# A nanobody against tubulin polymerization-promoting protein family member 3

The starting design is a nanobody modelled against a largely helical surface of its target, tubulin polymerization-promoting protein family member 3 from jawed vertebrates.

Target sequence: MAENSDITSLEDSFRKFAIYGDTKATGQEMTGKNWSKLCKDCKVNDGKAITGTDVDIVFSKVKAKSARVITYEEFTKALEELSAKRFKGKSKEEAYEAICKLVAGKEPVSAGITV

Starting nanobody: EVQLVESGGGVVQPGGSLRLSCAASGFTFFRYYMHWVRQAPGKGPEWVSSIELFKHTILYADSVKGRFTISRDNSKNTLYLQMNSLRPEDTALYYCARTPRYLSRSELRSGYFDYSSQGTLVTVSS

All structures here are predictions, and every effect on binding is calculated from them rather than measured. Residues are numbered sequentially along each chain, without an antibody numbering scheme.

In the nanobody's first binding loop, CDR1, Thr28 and Arg31 meet target Glu80, Phe30 lies against target Lys92, Glu93 and Tyr96, and Tyr32 hydrogen-bonds to target Glu73. Phe54 of CDR2 and Asn74 of the framework also reach target Glu93. In CDR3, Pro100 rests on target Glu73, while Arg101 and Tyr102 reach target Glu11.

Each variant is made from, and compared with, the template, meaning the best design so far.

## CDR3 and CDR1

What does R101K do in CDR3? Computed binding stays about level, and the template is kept. Lysine lies against target Glu11 and Tyr72 as arginine does, but loses the salt bridge to Glu11. That bridge seems dispensable when a long, positive side chain still fills the space.

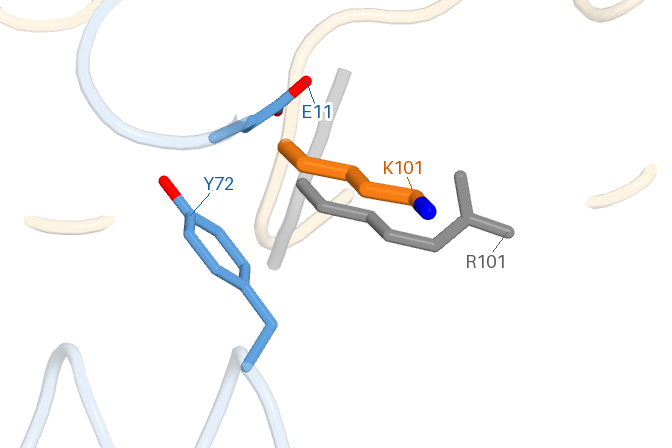
R101K beside target Glu11 and Tyr72, with the old side chain gray, the new one orange and target residues blue. In every panel, a dashed line is a polar contact in that particular model; the text goes by what most predictions agree on, which may be fewer bonds.

How do R31N, P100L and Y102H fare together? The calculation strongly disfavors them and finds no reliable pose. In the template, Arg31 hydrogen-bonds to target Thr76, forms a salt bridge with Glu80 and lies against Lys77 and Tyr96. Short, neutral asparagine probably cannot do all this, although the two CDR3 mutations may also contribute.

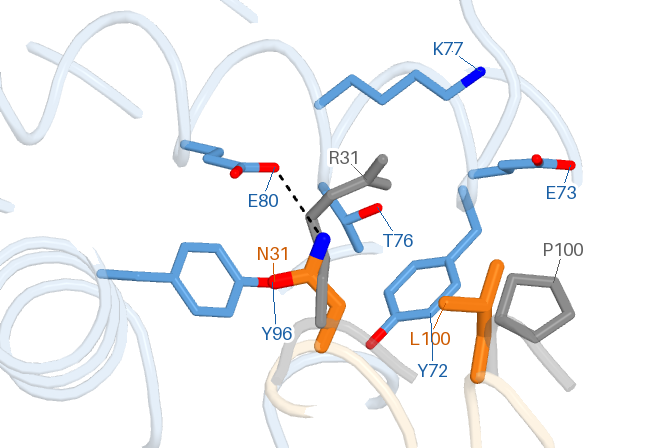
R31N and P100L with target Tyr72, Glu73, Thr76, Lys77, Glu80 and Tyr96.

## CDR2 and its neighboring loops

What follows from Y32A, Y33R and L53F? Computed binding falls steeply, and the nanobody's placement becomes uncertain. Alanine cannot make Tyr32's hydrogen bond to target Glu73. Binder Tyr33 and Leu53 only graze target Ile7 and Tyr96, respectively, but any of the three mutations could be responsible.

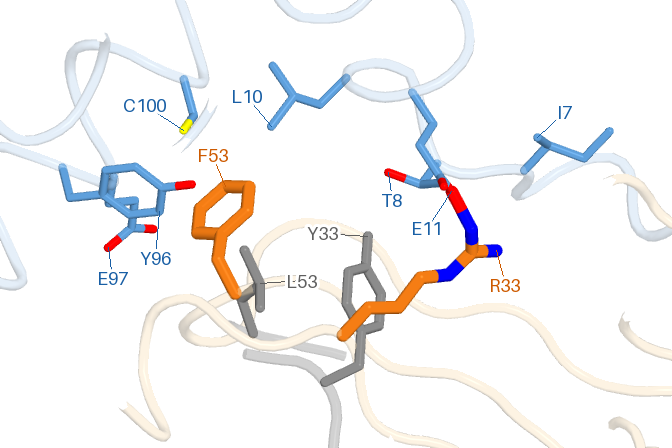
L53F and Y33R near target Ile7, Thr8, Glu11, Tyr96 and Glu97.

And L53D alone? It is heavily disfavored by the calculation, with no dependable complex. Leu53's slight contact with target Tyr96 hardly explains so large a loss. A plausible cause is the new negative charge, facing a surface that carries target Glu93 and Glu97.

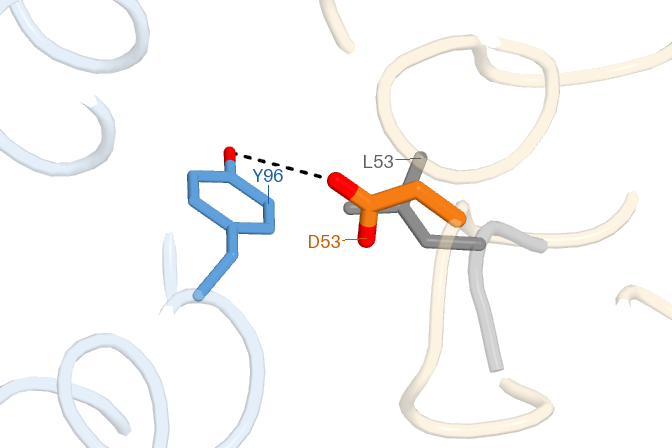
L53D beside target Tyr96.

What happens with T28R, E52I and Y102V? Computed binding goes far down, and no trustworthy pose emerges. In the template, Thr28 hydrogen-bonds to target Glu80, Glu52 brushes target Ile7, and Tyr102 rests on target Thr8 with a backbone hydrogen bond to Glu11. With all three loops altered, the cause cannot be assigned.

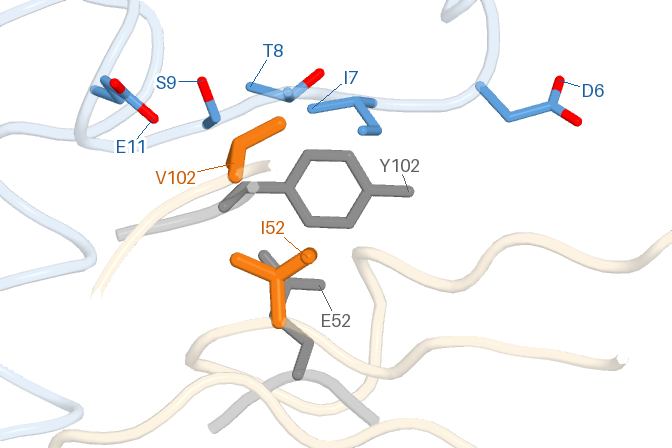
Y102V and E52I with target Asp6, Ile7, Thr8, Ser9 and Glu11.

Do T28V, F30S and F54K shift the result? Computed binding is roughly unchanged, so the template stays. Val28 and Ser30 hold no steady contacts, and Lys54 trades phenylalanine's packing against target Glu93, Tyr96 and Glu97 for a salt bridge with target Asp6. The nanobody now sits differently, so the tie says little about what those side chains contribute to the original pose.

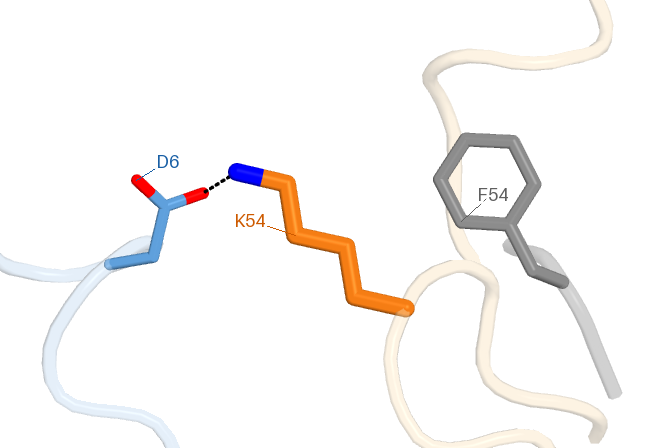
F54K beside target Asp6, with the old binder laid onto the new pose.

## CDR3 and CDR1 along the target helices

What comes of P100L, Y102N and R109E, all in CDR3? Computed binding goes up, and this variant becomes the template. Leu100 keeps proline's contact with target Glu73 and adds Tyr72, whose ring suits a nonpolar neighbor. Asn102 only skims target Thr8 and Glu11, and position 109 has no steady contact before or after.

Binder Asp114 also loses its close approach to the like-charged target Glu73, although binder Arg101 now lies near target Arg15. Added packing and less acidic repulsion may explain the gain, but no mutation is isolated. P100L also belongs to an earlier, disfavored trio, so a group's result need not hold for each member.

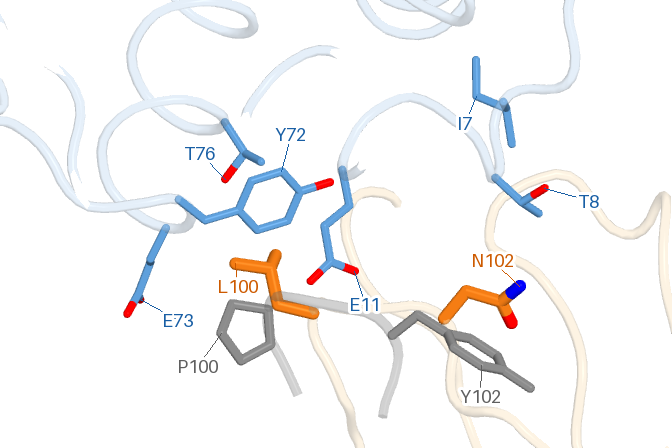
Y102N and P100L with target Thr8, Glu11, Tyr72 and Glu73.

How does this template respond to R31L? Computed binding drops sharply. Leucine keeps only the contact with target Tyr96, giving up the hydrogen bond to Thr76, the salt bridge to Glu80 and the packing against Lys77. Binder Thr28 and Glu52 lose contacts too. Arginine's combination of reach and charge appears to hold this region together.

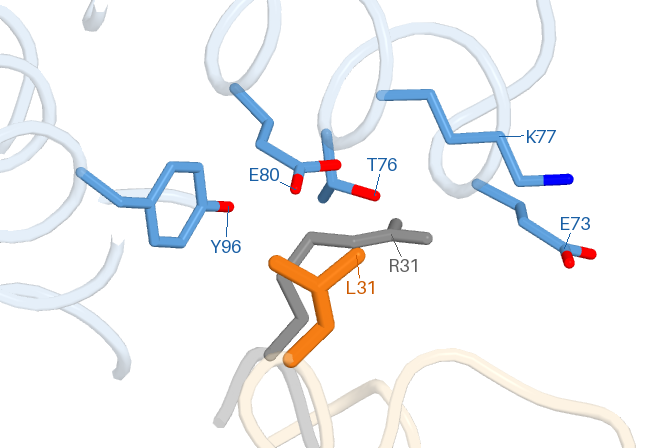
R31L among target Glu73, Thr76, Lys77, Glu80 and Tyr96.

What does T28R do by itself? The calculation strongly disfavors it. Arg28 keeps threonine's contact with target Glu80 and adds a salt bridge, but comes close to the positive target Lys92. Meanwhile, binder Arg31 loses its packing against target Thr76, and binder Glu52 against target Ile7. Repulsion and disturbed neighbors apparently outweigh the new bridge.

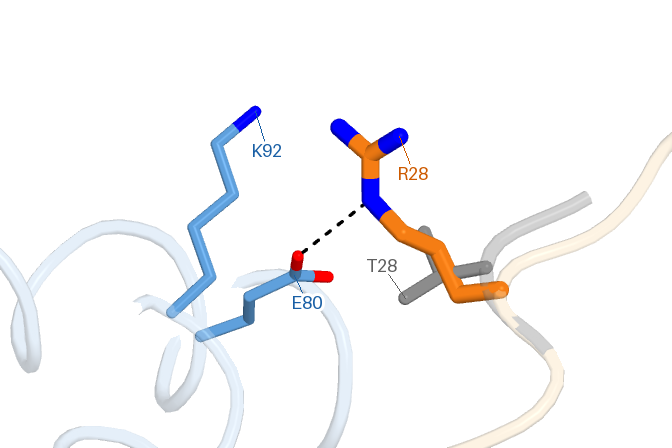
T28R with target Glu80 and Lys92.

What about F30L, two positions along? The calculation favors it, and it enters the template. The smaller leucine retains target Glu93 and Tyr96 while letting go of Glu80 and Lys92. Binder Lys55 gains a salt bridge to target Glu93, so the benefit may come from a small adjustment of the neighboring loop.

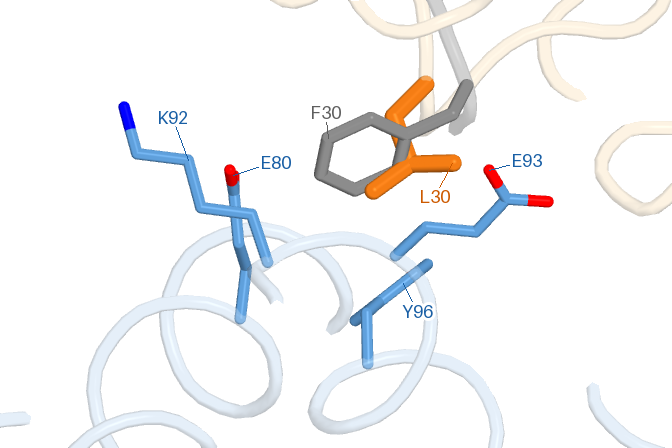
F30L with target Glu80, Lys92, Glu93 and Tyr96.

## Across the three loops

Where do L30S, K55A and R101Y lead? Computed binding goes down a long way, leaving no credible pose. Serine offers target Glu93 and Tyr96 less surface than leucine does. The other two mutations remove the positive charges paired with target Glu93 and Glu11, which together may be costly on such an acidic surface.

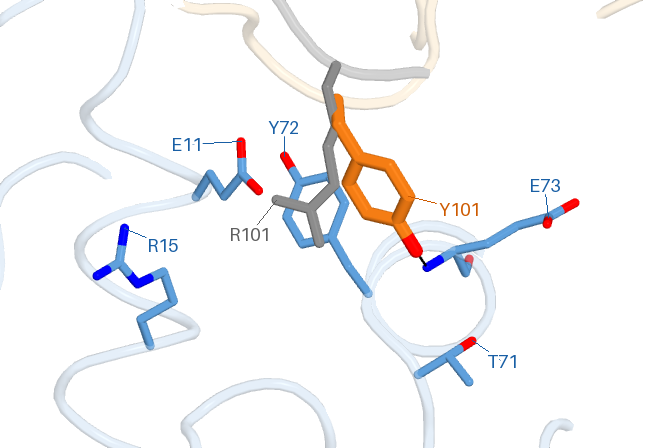
R101Y near target Glu11, Arg15, Tyr72 and Glu73.

How does the calculation treat T28R, L100F and N102R? It disfavors them strongly and cannot place the nanobody with confidence. Larger side chains replace Leu100, against target Tyr72 and Glu73, and Asn102, beside target Thr8 and Glu11. Crowding is possible, but T28R is already costly alone and might suffice.

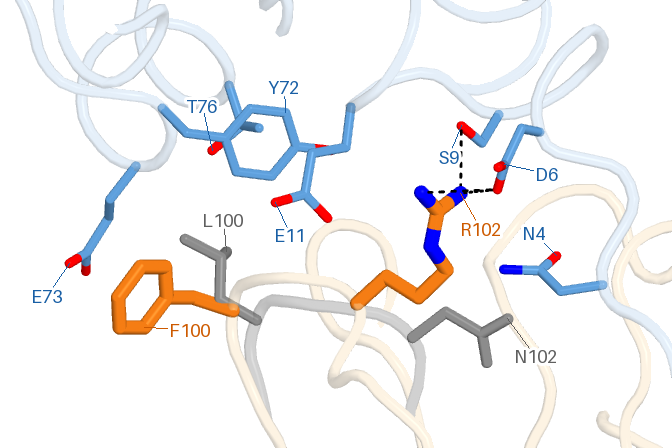
N102R and L100F near target Asp6, Glu11, Tyr72 and Glu73.

What is the effect of T28K, Y32N and Y33L in CDR1? Computed binding is much lower, and the pose is unresolved. Lysine puts a positive charge where Thr28 meets target Glu80, perhaps repeating arginine's difficulty. Asparagine may be too short for Tyr32's hydrogen bond to target Glu73, while Tyr33 has only faint contacts with target Ile7 and Thr8 to lose.

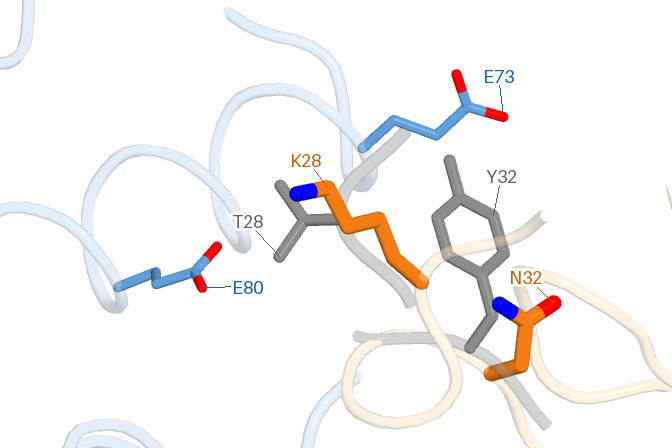
T28K and Y32N with target Glu73 and Glu80.

What do L30F, K55S and L59K bring? Computed binding rises, and all three pass into the template. Phe30 regains target Lys92 alongside Glu93 and Tyr96. Ser55 gives up the salt bridge to target Glu93, and position 59 makes no steady contact in either form. Binder Thr28 gains a hydrogen bond to target Glu80, as binder Tyr32 loses its bond to target Glu73.

Since F30L alone is favored on the earlier template, phenylalanine cannot simply take the credit. The preference at position 30 may depend on its surroundings.

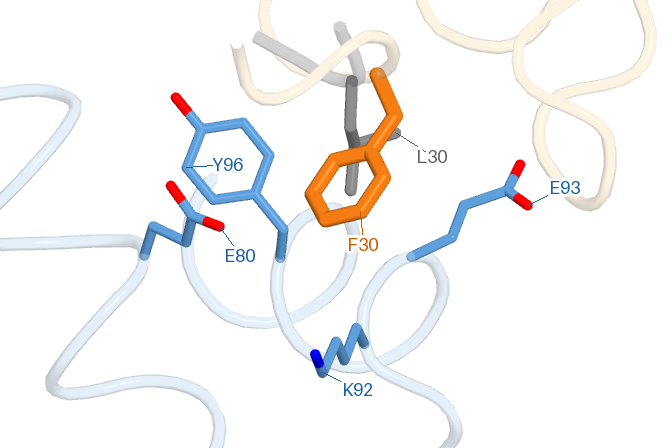
L30F with target Glu80, Lys92, Glu93 and Tyr96.

## Around target Glu80 and Tyr96

How do R31K, L53D and L100I compare with this template? They are strongly disfavored by the calculation. Lys31 preserves the hydrogen bond to target Thr76 and the salt bridge to Glu80, but no longer packs against Thr76 or Lys77. Ile100 adds target Thr76 to leucine's contacts, and binder Tyr32 recovers its hydrogen bond.

Asp53, however, loses leucine's contact with target Ile7 and sits near the negative target Glu93. This fits the repulsion inferred for L53D alone, without clearing the other two mutations.

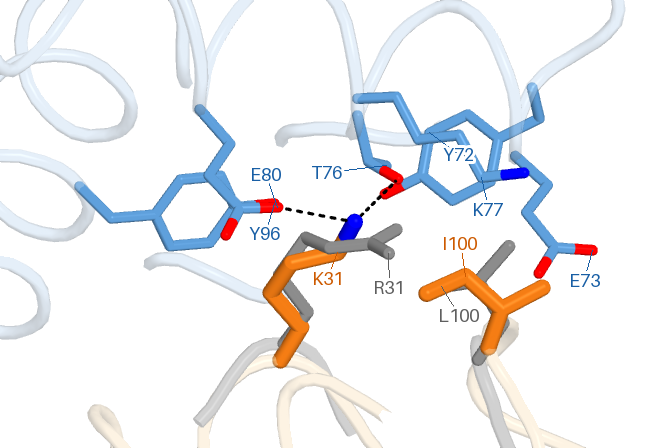
R31K and L100I with target Tyr72, Glu73, Thr76, Lys77, Glu80 and Tyr96.

What results from R31S, Y32L and L100F? Computed binding goes down markedly. Ser31 touches only target Tyr96, Leu32 lacks even tyrosine's light contact with target Glu73, and Phe100 keeps target Glu73 but loses Tyr72. The missing arginine network is a likely contributor, and the larger side chain at position 100 brings no wider contact.

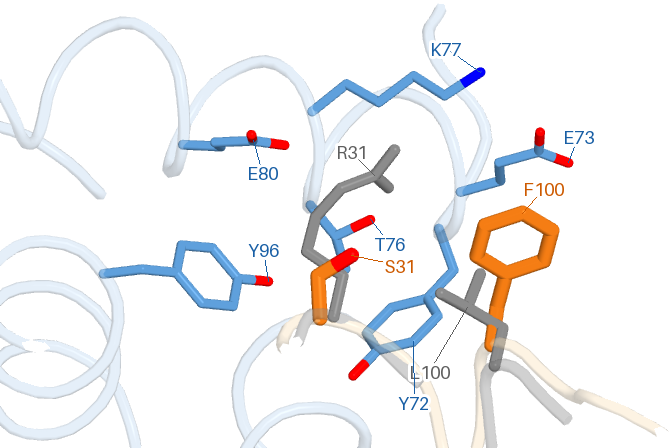
R31S and L100F with target Tyr72, Glu73, Thr76, Lys77, Glu80 and Tyr96.

What does R31L do on the current template? Computed binding goes down clearly, though less steeply than before. Leucine now reaches target Glu80 as well as Tyr96, which may soften the loss, but its side chain can form neither a salt bridge nor a hydrogen bond. Binder Thr28 again loses its hold on target Glu80.

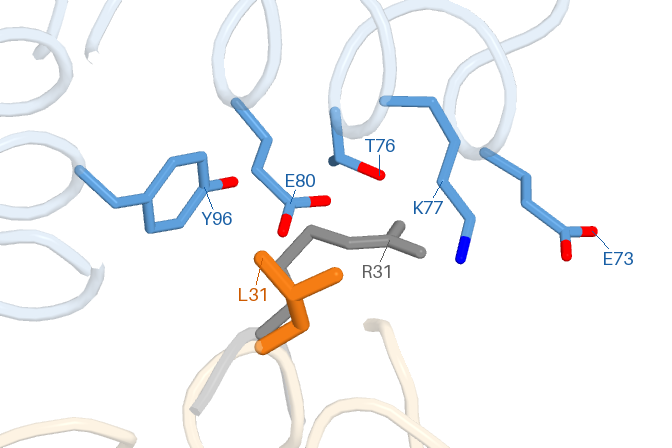
R31L among target Glu73, Thr76, Lys77, Glu80 and Tyr96.

How does a variant with F30Y, R101P and S104P behave? The calculation disfavors it heavily and gives no reliable pose. Tyrosine adds a hydroxyl where Phe30 meets target Lys92, Glu93 and Tyr96. Proline removes Arg101's reach toward target Glu11 and Tyr72. Binder Ser104 has no steady contact, but two prolines restrict the backbone and could reshape CDR3.

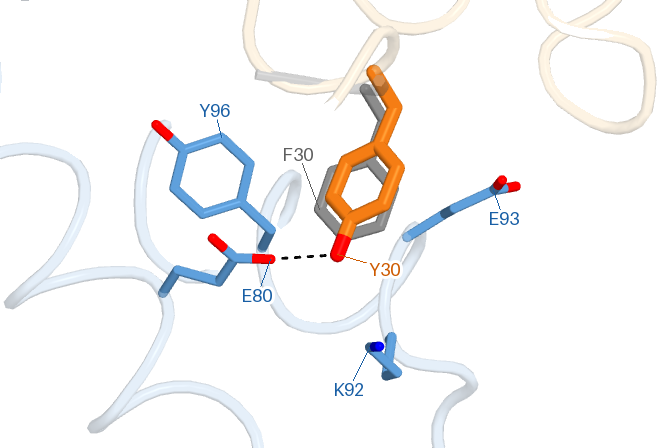
F30Y with target Glu80, Lys92, Glu93 and Tyr96.

## What this target wants from a binder

The best design overall is the template produced by L30F, K55S and L59K. With Phe30 restored, it differs from the start by K55S, L59K, P100L, Y102N and R109E. Its computed binding is far better than the start's, and its interface is predicted with confidence.

Final nanobody: EVQLVESGGGVVQPGGSLRLSCAASGFTFFRYYMHWVRQAPGKGPEWVSSIELFSHTIKYADSVKGRFTISRDNSKNTLYLQMNSLRPEDTALYYCARTLRNLSRSELESGYFDYSSQGTLVTVSS

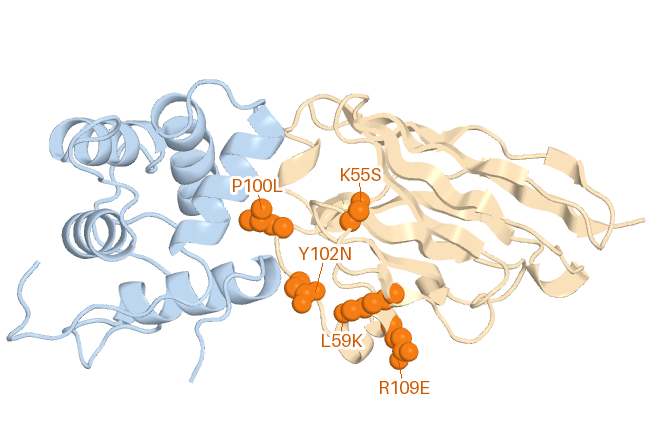
The final complex, with the target pale blue, the binder pale orange and side chains that differ from the start as orange spheres.

The predictions most clearly favor arginine at binder position 31, spanning target Thr76, Lys77, Glu80 and Tyr96. Beside it, they favor small, polar Thr28 against target Glu80, and a hydrophobic residue at position 30, leucine or phenylalanine, against target Glu93 and Tyr96.

In CDR3, the favored design places Leu100 against target Tyr72 and Glu73. A long, positive side chain suits position 101 near target Glu11, with lysine about matching arginine on the starting design. In CDR2, Glu52 and the nonpolar Leu53 and Phe54 gather around target Ile7, while binder His56 and framework Asn74 hydrogen-bond to target Glu97 and Glu93, respectively.

The predictions argue against leucine at position 31, aspartate at 53 and arginine at 28, each disfavored alone. Evidence against Phe100 or new prolines in CDR3 comes only from combined mutations. Although this surface is rich in glutamate, an extra salt bridge does not guarantee better computed binding, so a new positive charge is best kept clear of target Lys92 and of the contacts around binder Arg31.